# An antibody Fv against a bacterial DUF433 protein

The surface covered by this antibody had two parts: a helical face bearing tyrosines, a leucine and a glutamate, and neighbouring loops bearing arginines and an aspartate. It belonged to a bacterial DUF433 domain-containing protein. Every structure and outcome here came from computation, and none was checked at the bench.

The target: MSDQQLLERITVDPKVMAGKPVIRGTRLTVEYILNLLAHGATVEYIIAEYDQLTREDVQACILFGCR

The starting antibody: VH: QVQLQESGPGLVQPSQSLSITCTVSGFSLSSYSVHWVRQSPGKGLEWLGVILPIGFPDYNAAFISRLSISKDNSKSQVFFKMNSLQTNDTAIYFCVRALRGTGSFDYWGQGTLVTVSA VL: DVLMTQTPLSLPVSLGDQASISCRSSQTLDYRNGNIYLEWYLQKPGQSPKLLIYKASNRASGVPDRFSGSGSGTDFTLKISRVEAADLGVYYCFQNFDTEPTFGGGTKLEIK

This is the structural model for those sequences.
Amino acid sequence: MSDQQLLERITVDPKVMAGKPVIRGTRLTVEYILNLLAHGATVEYIIAEYDQLTREDVQACILFGCR
Amino acid sequence: QVQLQESGPGLVQPSQSLSITCTVSGFSLSSYSVHWVRQSPGKGLEWLGVILPIGFPDYNAAFISRLSISKDNSKSQVFFKMNSLQTNDTAIYFCVRALRGTGSFDYWGQGTLVTVSA
Amino acid sequence: DVLMTQTPLSLPVSLGDQASISCRSSQTLDYRNGNIYLEWYLQKPGQSPKLLIYKASNRASGVPDRFSGSGSGTDFTLKISRVEAADLGVYYCFQNFDTEPTFGGGTKLEIK
Repeated sequence: MSDQQLLERITVDPKVMAGKPVIRGTRLTVEYILNLLAHGATVEYIIAEYDQLTREDVQACILFGCR
Repeated sequence: QVQLQESGPGLVQPSQSLSITCTVSGFSLSSYSVHWVRQSPGKGLEWLGVILPIGFPDYNAAFISRLSISKDNSKSQVFFKMNSLQTNDTAIYFCVRALRGTGSFDYWGQGTLVTVSA
Repeated sequence: DVLMTQTPLSLPVSLGDQASISCRSSQTLDYRNGNIYLEWYLQKPGQSPKLLIYKASNRASGVPDRFSGSGSGTDFTLKISRVEAADLGVYYCFQNFDTEPTFGGGTKLEIK
């Protein structure tokens, strides 16, 4: 999956979470997901805890944070 | 058998801090999130915050400046601390287990009444 | 914040009646995987709330089939086909679509 395809999973809309970047179709912010990872969450933990998320969604959050 | 039980002070004076301990059994705090919910006549049920299995807490934005949630997995205890209580913080405080995936609140403690009065 | 609005606030019934309770959200609760993160809880007098319905229409374990949930988007309904005395109490809808879940204001089901 290309970086462009991954980044398309992230949206910024002033009406959603005050314009914070979120995973498309959710209200889970990129900031929240990155903070979970920083505190020791695995990708497997995150997608099990939030059944609306995929590995690619978490990858997209990481890629977005790198930019 | 899954159980949660809150233990708190009952009566608190305005501007003081509230500490509640939730003791759990029948499940591991390393496997399930525990949430805090309160119930008051004026506001009904309000979600206050959560402590995740990994030890990360998250809070309702309205409470984040005065609320702290932590736990001790080995003691099967979750700790709730809220500062600067006022009379409108009078409520029944619950600790609640959430199912993984859906986040549904499948087991609730019996709740502890906290009254804030001068 | 997702605002959850329940109607009616109080619903007087006779035993054996059908009851219908409405919940509206300020934002859609539909998710891209087809799931709808809307739940119903019943709080009987003197008890803690108990889960009745999850994902808008699925009954929790032990919940009788006279309870049914329906709806999508922003409009949701809980129906009780034949009210029994054990069903009396306050019903709450609940959304868990984001990291800050919210409850409805409650609907009291009571004998008229």

H: and L: mark the antibody's heavy and light chains, each numbered sequentially, and residues without a prefix are the target's. Each round edited the best design so far, the parent, and was compared with it.

## CDR-H2 and CDR-L1

In the first round, H:L52M/L:Q27R was predicted to reduce affinity sharply. H:L52, in CDR-H2, had lain lightly against Y32, L36, Y45, E49 and Y50, while L:Q27, in CDR-L1, had hydrogen-bonded to R27. The variant could not be placed reliably, so its contacts were unknown. An arginine facing R27 might have been repelled, but the methionine could also have been responsible.

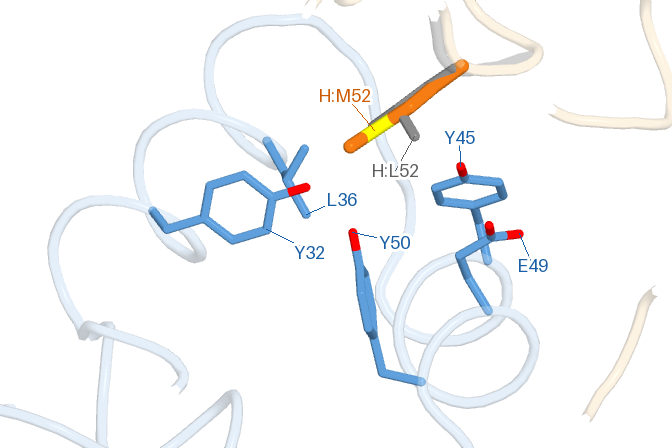
H:L52M, laid onto the parent's pose near Y32, L36, Y45, E49 and Y50, with the old side chain gray, the new one orange and the target blue. Throughout, dashed lines are the polar contacts of just the one model drawn; some don't hold up in repeat predictions, and the text doesn't count them.

Next came H:P53A, and modelled binding rose. The proline in CDR-H2 had rested on Y45, whereas alanine only grazed it. Contacts alone did not explain the gain; perhaps removing proline's rigid ring let the loop settle more comfortably. This variant became the parent.

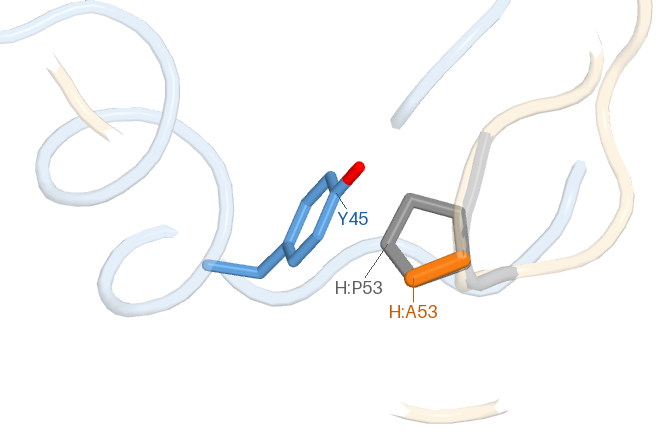
H:P53A beside Y45.

With H:D58H/L:N35Y, the result was a tighter predicted binder. Histidine in CDR-H2 lay against Y32, as the aspartate had, but offered a ring in place of a negative charge. In CDR-L1, tyrosine reached D51, where asparagine had made no lasting contact. Either could have helped, although L:R32 lost a hydrogen bond to the R24 backbone. Both edits were carried forward.

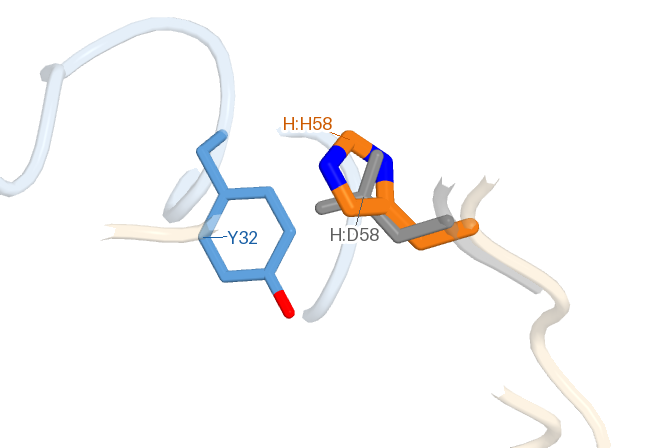
H:D58H beside Y32.

## The charged edge and the helical face

Then we had L:R32W, which bound worse in the model. This CDR-L1 arginine had formed a salt bridge with D57, despite sitting near the similarly charged R9. Tryptophan leaned on T54 instead, and L:F97 gained contact with T26. The salt bridge was apparently worth more than the new packing.

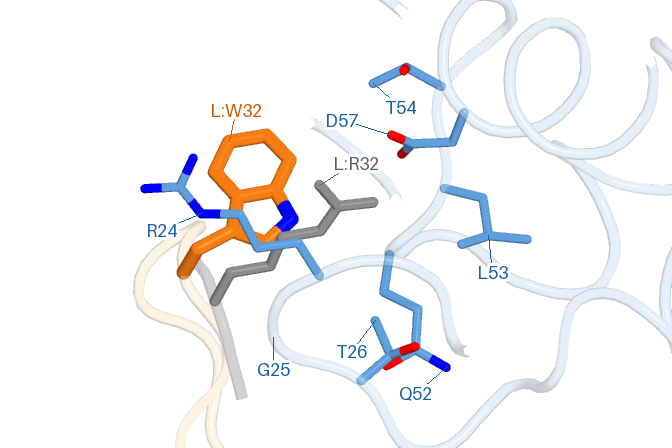
L:R32W among R24, G25, T26, Q52, T54 and D57.

H:I54D/H:F56N gave what was probably a far worse binder. In CDR-H2, the isoleucine had covered A41 and Y45, and the phenylalanine N35, L36 and H39. No dependable pose emerged for the variant. Small polar side chains plausibly suited this largely nonpolar patch poorly, since burying them costs their bonds to water.

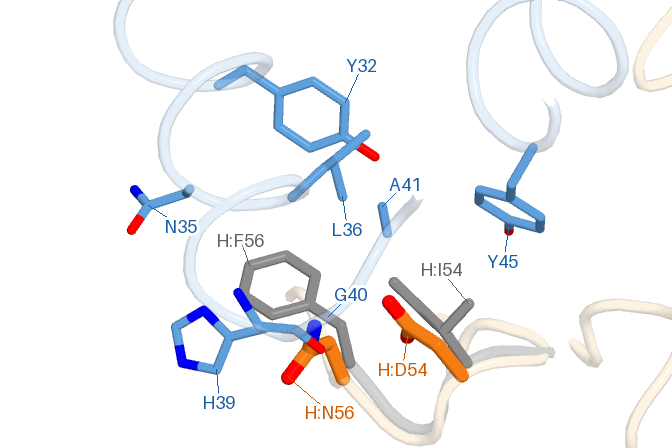
H:I54D/H:F56N, laid onto the parent's pose near N35, L36, H39, A41 and Y45.

H:L52A/L:T99G also brought a large predicted loss of affinity. Alanine kept only a faint touch on Y45 out of the leucine's broad, light contacts. In CDR-L3, threonine had pressed on Y32, but glycine merely brushed L28. Both edits probably left space unfilled, and new contacts from H:I54 to H39 and L:Y37 to Q52 did not compensate.

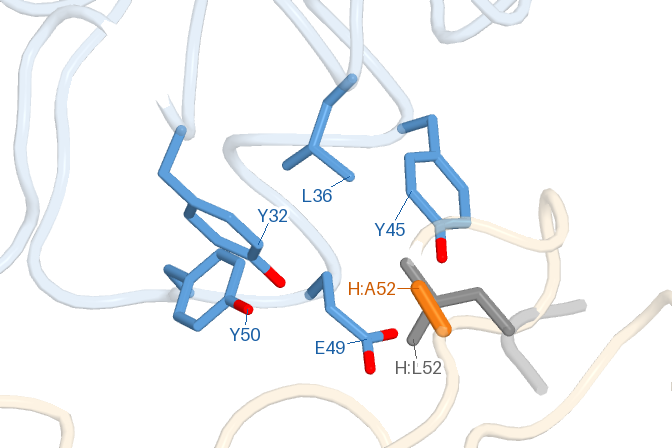
H:L52A near Y32, L36, Y45, E49 and Y50.

When H:L52I/H:I54F was tried, computed binding dropped steeply. Yet the isoleucine sat more firmly on Y45 than the leucine had, and the phenylalanine added H39 and G40 to A41 and Y45. H:S33 also gained a hydrogen bond to E49, and H:R100 packing on Y45. These contacts did not account for the loss, though altered branching or bulk might have strained the loop.

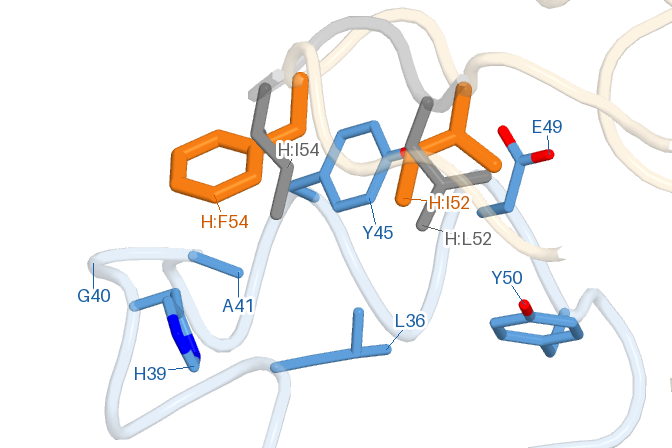
H:L52I/H:I54F against H39, G40, A41 and Y45.

H:S33N/H:G101L produced a much looser predicted binder. In CDR-H1, asparagine hydrogen-bonded to E49, which the parent's serine scarcely reached. In CDR-H3, however, glycine's backbone had hydrogen-bonded to the backbone of A48 and E49, and leucine made no lasting contact. Glycine permits a close approach that a side chain can obstruct, so this may have outweighed both the asparagine's bond and a new backbone bond between L:F97 and Q52.

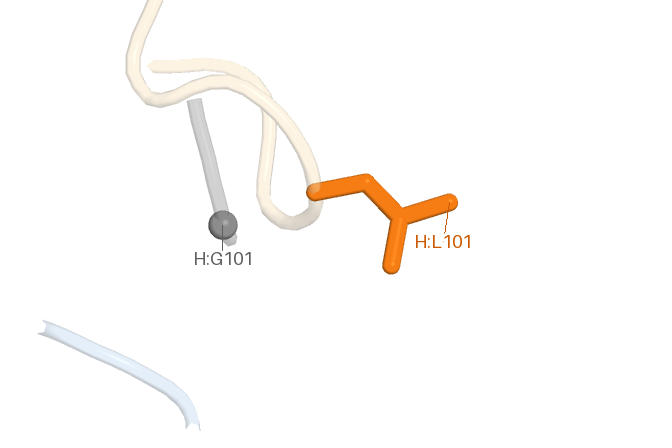
H:G101L, with the old binder laid onto the new pose and no target residue near enough to draw.

## Aromatic contacts and their neighbours

As for H:F56Y/L:D30S, it was expected to bind better. Tyrosine kept the ring's contacts with N35, L36 and H39 while adding a hydroxyl near polar neighbours. Neither aspartate nor serine at L:30, in CDR-L1, held the target, but L:F97 gained packing on T26 and a backbone hydrogen bond with Q52. The benefit may have been indirect and could not be assigned to either edit. Both entered the parent.

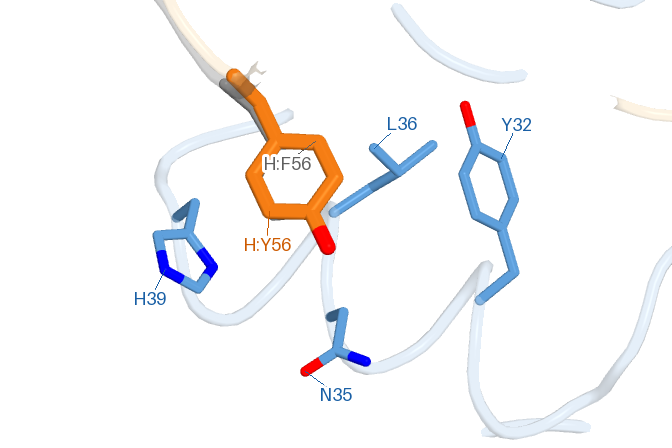
H:F56Y beside Y32, N35, L36 and H39.

L:Y31V was probably a neutral change. The CDR-L1 tyrosine had spanned G25, T26 and Q52, while valine retained only Q52. The ring's extra reach seemed dispensable, but removing it offered no advantage, so the parent stayed.

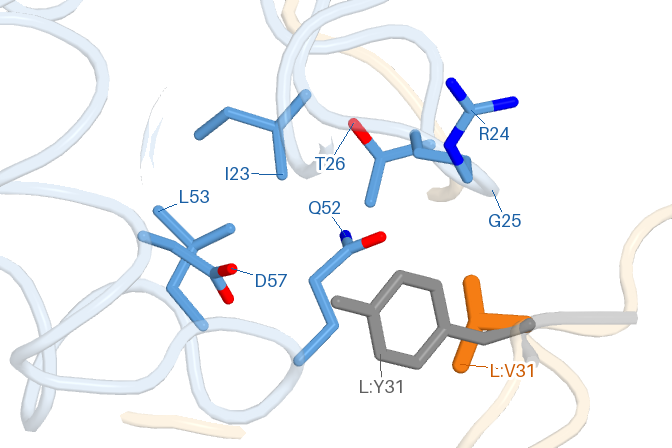
L:Y31V near G25, T26 and Q52.

H:H58W/H:R100N was strongly affinity-reducing in the model. Tryptophan still met Y32. The CDR-H3 arginine, which had formed a salt bridge with E49 in the starting design, by now only skimmed Y45, A48 and E49, and asparagine skimmed A48 and E49. Elsewhere, L:Y37 lost its packing on D51 and L:F97 its bond to Q52. The bulkier ring might have shifted the antibody, or the positive charge near E49 might still have mattered.

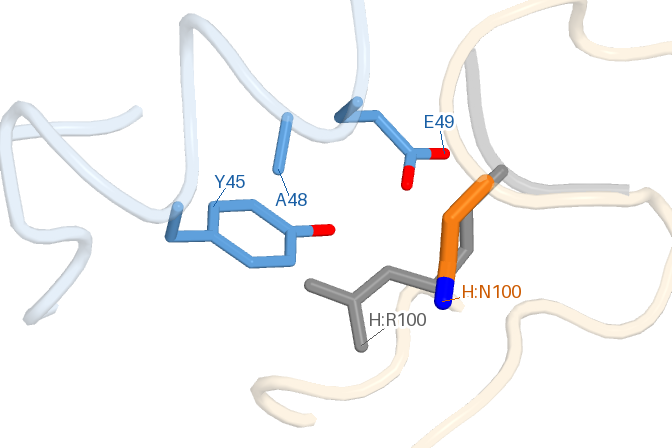
H:R100N near Y45, A48 and E49.

We then came to H:Y56F/L:Y31D, and predicted binding fell. Phenylalanine covered the same residues as tyrosine, while aspartate, like valine before it, kept only Q52. L:R32 gained a bond to the Q52 backbone, but contacts from L:V2 to R27, L:Y37 to D51 and L:F97 to Q52 were lost. Since valine had been tolerated, the new charge or the missing H:56 hydroxyl seemed likelier causes than the loss of the L:31 ring.

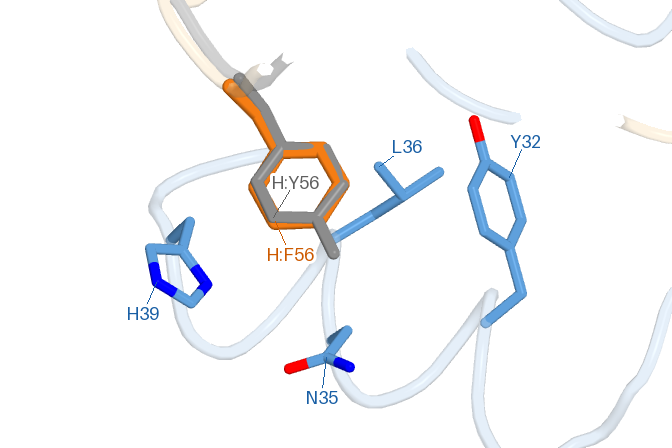
H:Y56F beside Y32, N35, L36 and H39.

## Around R27, Y32 and Y45

L:D98E yielded a looser binder, according to the model. Both acids at this CDR-L3 position lay against R27 and formed a salt bridge with it, but the variant lost L:Y37's packing on D51. Glutamate's extra length may have nudged the light chain out of position.

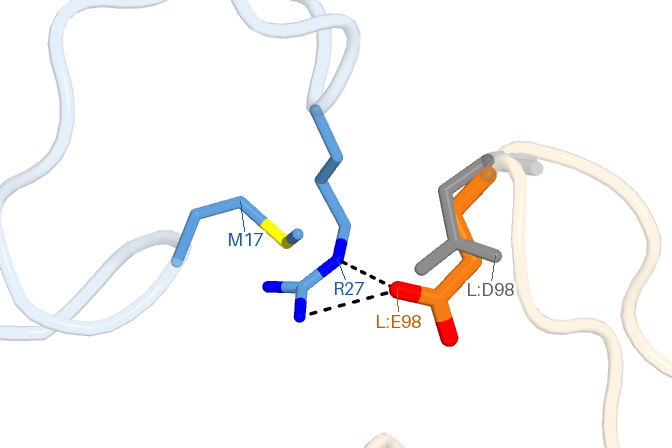
L:D98E near M17 and R27.

H:H58E, for its part, was predicted to bind worse. Histidine had sat against Y32, whereas glutamate hardly reached it. H:Y56 gained a hydrogen bond to N35, but L:F97 lost its bond to Q52. Y32 appeared to prefer a compact ring to an acid, consistent with the earlier gain when aspartate was replaced.

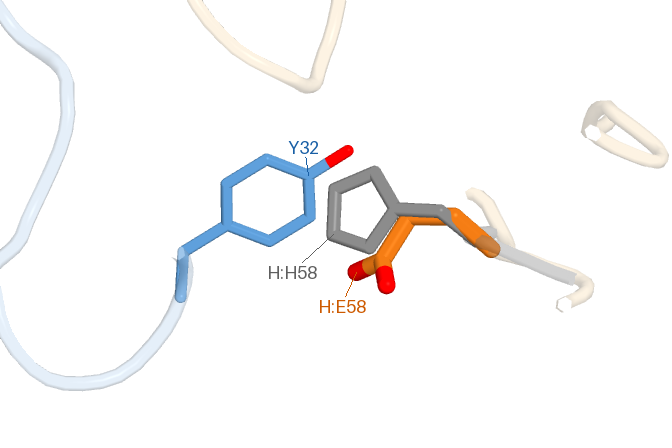
H:H58E beside Y32.

H:I54L/L:R32N was likely a much weaker binder. Leucine preserved the contacts with A41 and Y45. Asparagine, though, lost both the arginine's salt bridge to D57 and its bond to the R24 backbone, which the parent had regained. L:Y37 found a hydrogen bond to Q52 but lost its packing on D51, while the L:K55 salt bridge to D51 and the L:F97 bond to Q52 disappeared. As with tryptophan, removing L:R32 looked costly, although the leucine may have contributed.

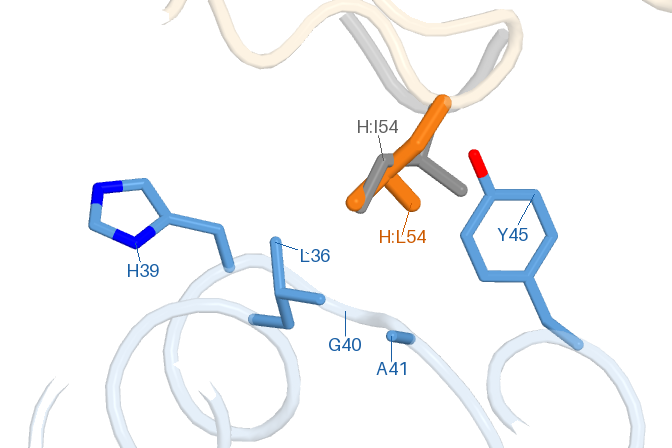
H:I54L near L36, H39, G40, A41 and Y45.

## The whole interface

The best design carried H:P53A/H:D58H/H:F56Y/L:D30S/L:N35Y. It was predicted to bind far better than the starting antibody, with moderate confidence in its interface.

Its sequence: VH: QVQLQESGPGLVQPSQSLSITCTVSGFSLSSYSVHWVRQSPGKGLEWLGVILAIGYPHYNAAFISRLSISKDNSKSQVFFKMNSLQTNDTAIYFCVRALRGTGSFDYWGQGTLVTVSA VL: DVLMTQTPLSLPVSLGDQASISCRSSQTLSYRNGYIYLEWYLQKPGQSPKLLIYKASNRASGVPDRFSGSGSGTDFTLKISRVEAADLGVYYCFQNFDTEPTFGGGTKLEIK

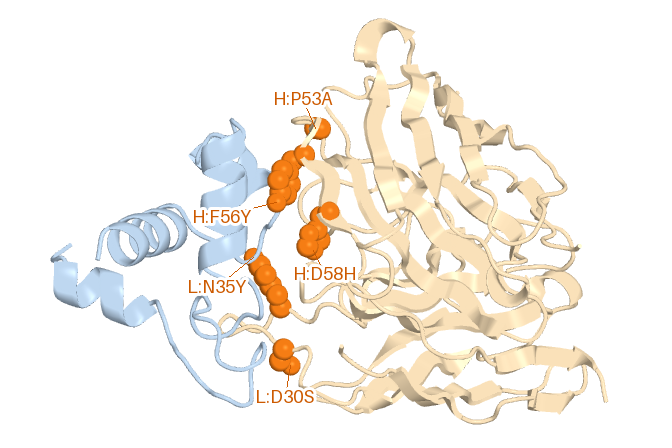
The final complex, with the target pale blue, the antibody pale orange and the changed side chains as orange spheres.

On the helical face, the predictions favored isoleucine at H:54 over A41 and Y45, an aromatic ring at H:56 over N35, L36 and H39, and histidine at H:58 with threonine at L:99 against Y32. They preferred alanine to proline at H:53. Keeping H:L52, H:R100 and the backbone-bonding H:G101 also looked prudent, although these were changed only in pairs.

At the target's loops, they favored complementary charges: L:R32 for D57, L:K55 for D51 and the short acid L:D98 for R27. L:Q27 hydrogen-bonded to R27, and the rings of L:Y37 and L:F97 supported the contacts around Q52, while L:31 tolerated valine. The models argued against small polar residues on the nonpolar patch, glutamate facing Y32, removing the arginine beside D57, and assuming that more contacts meant tighter binding.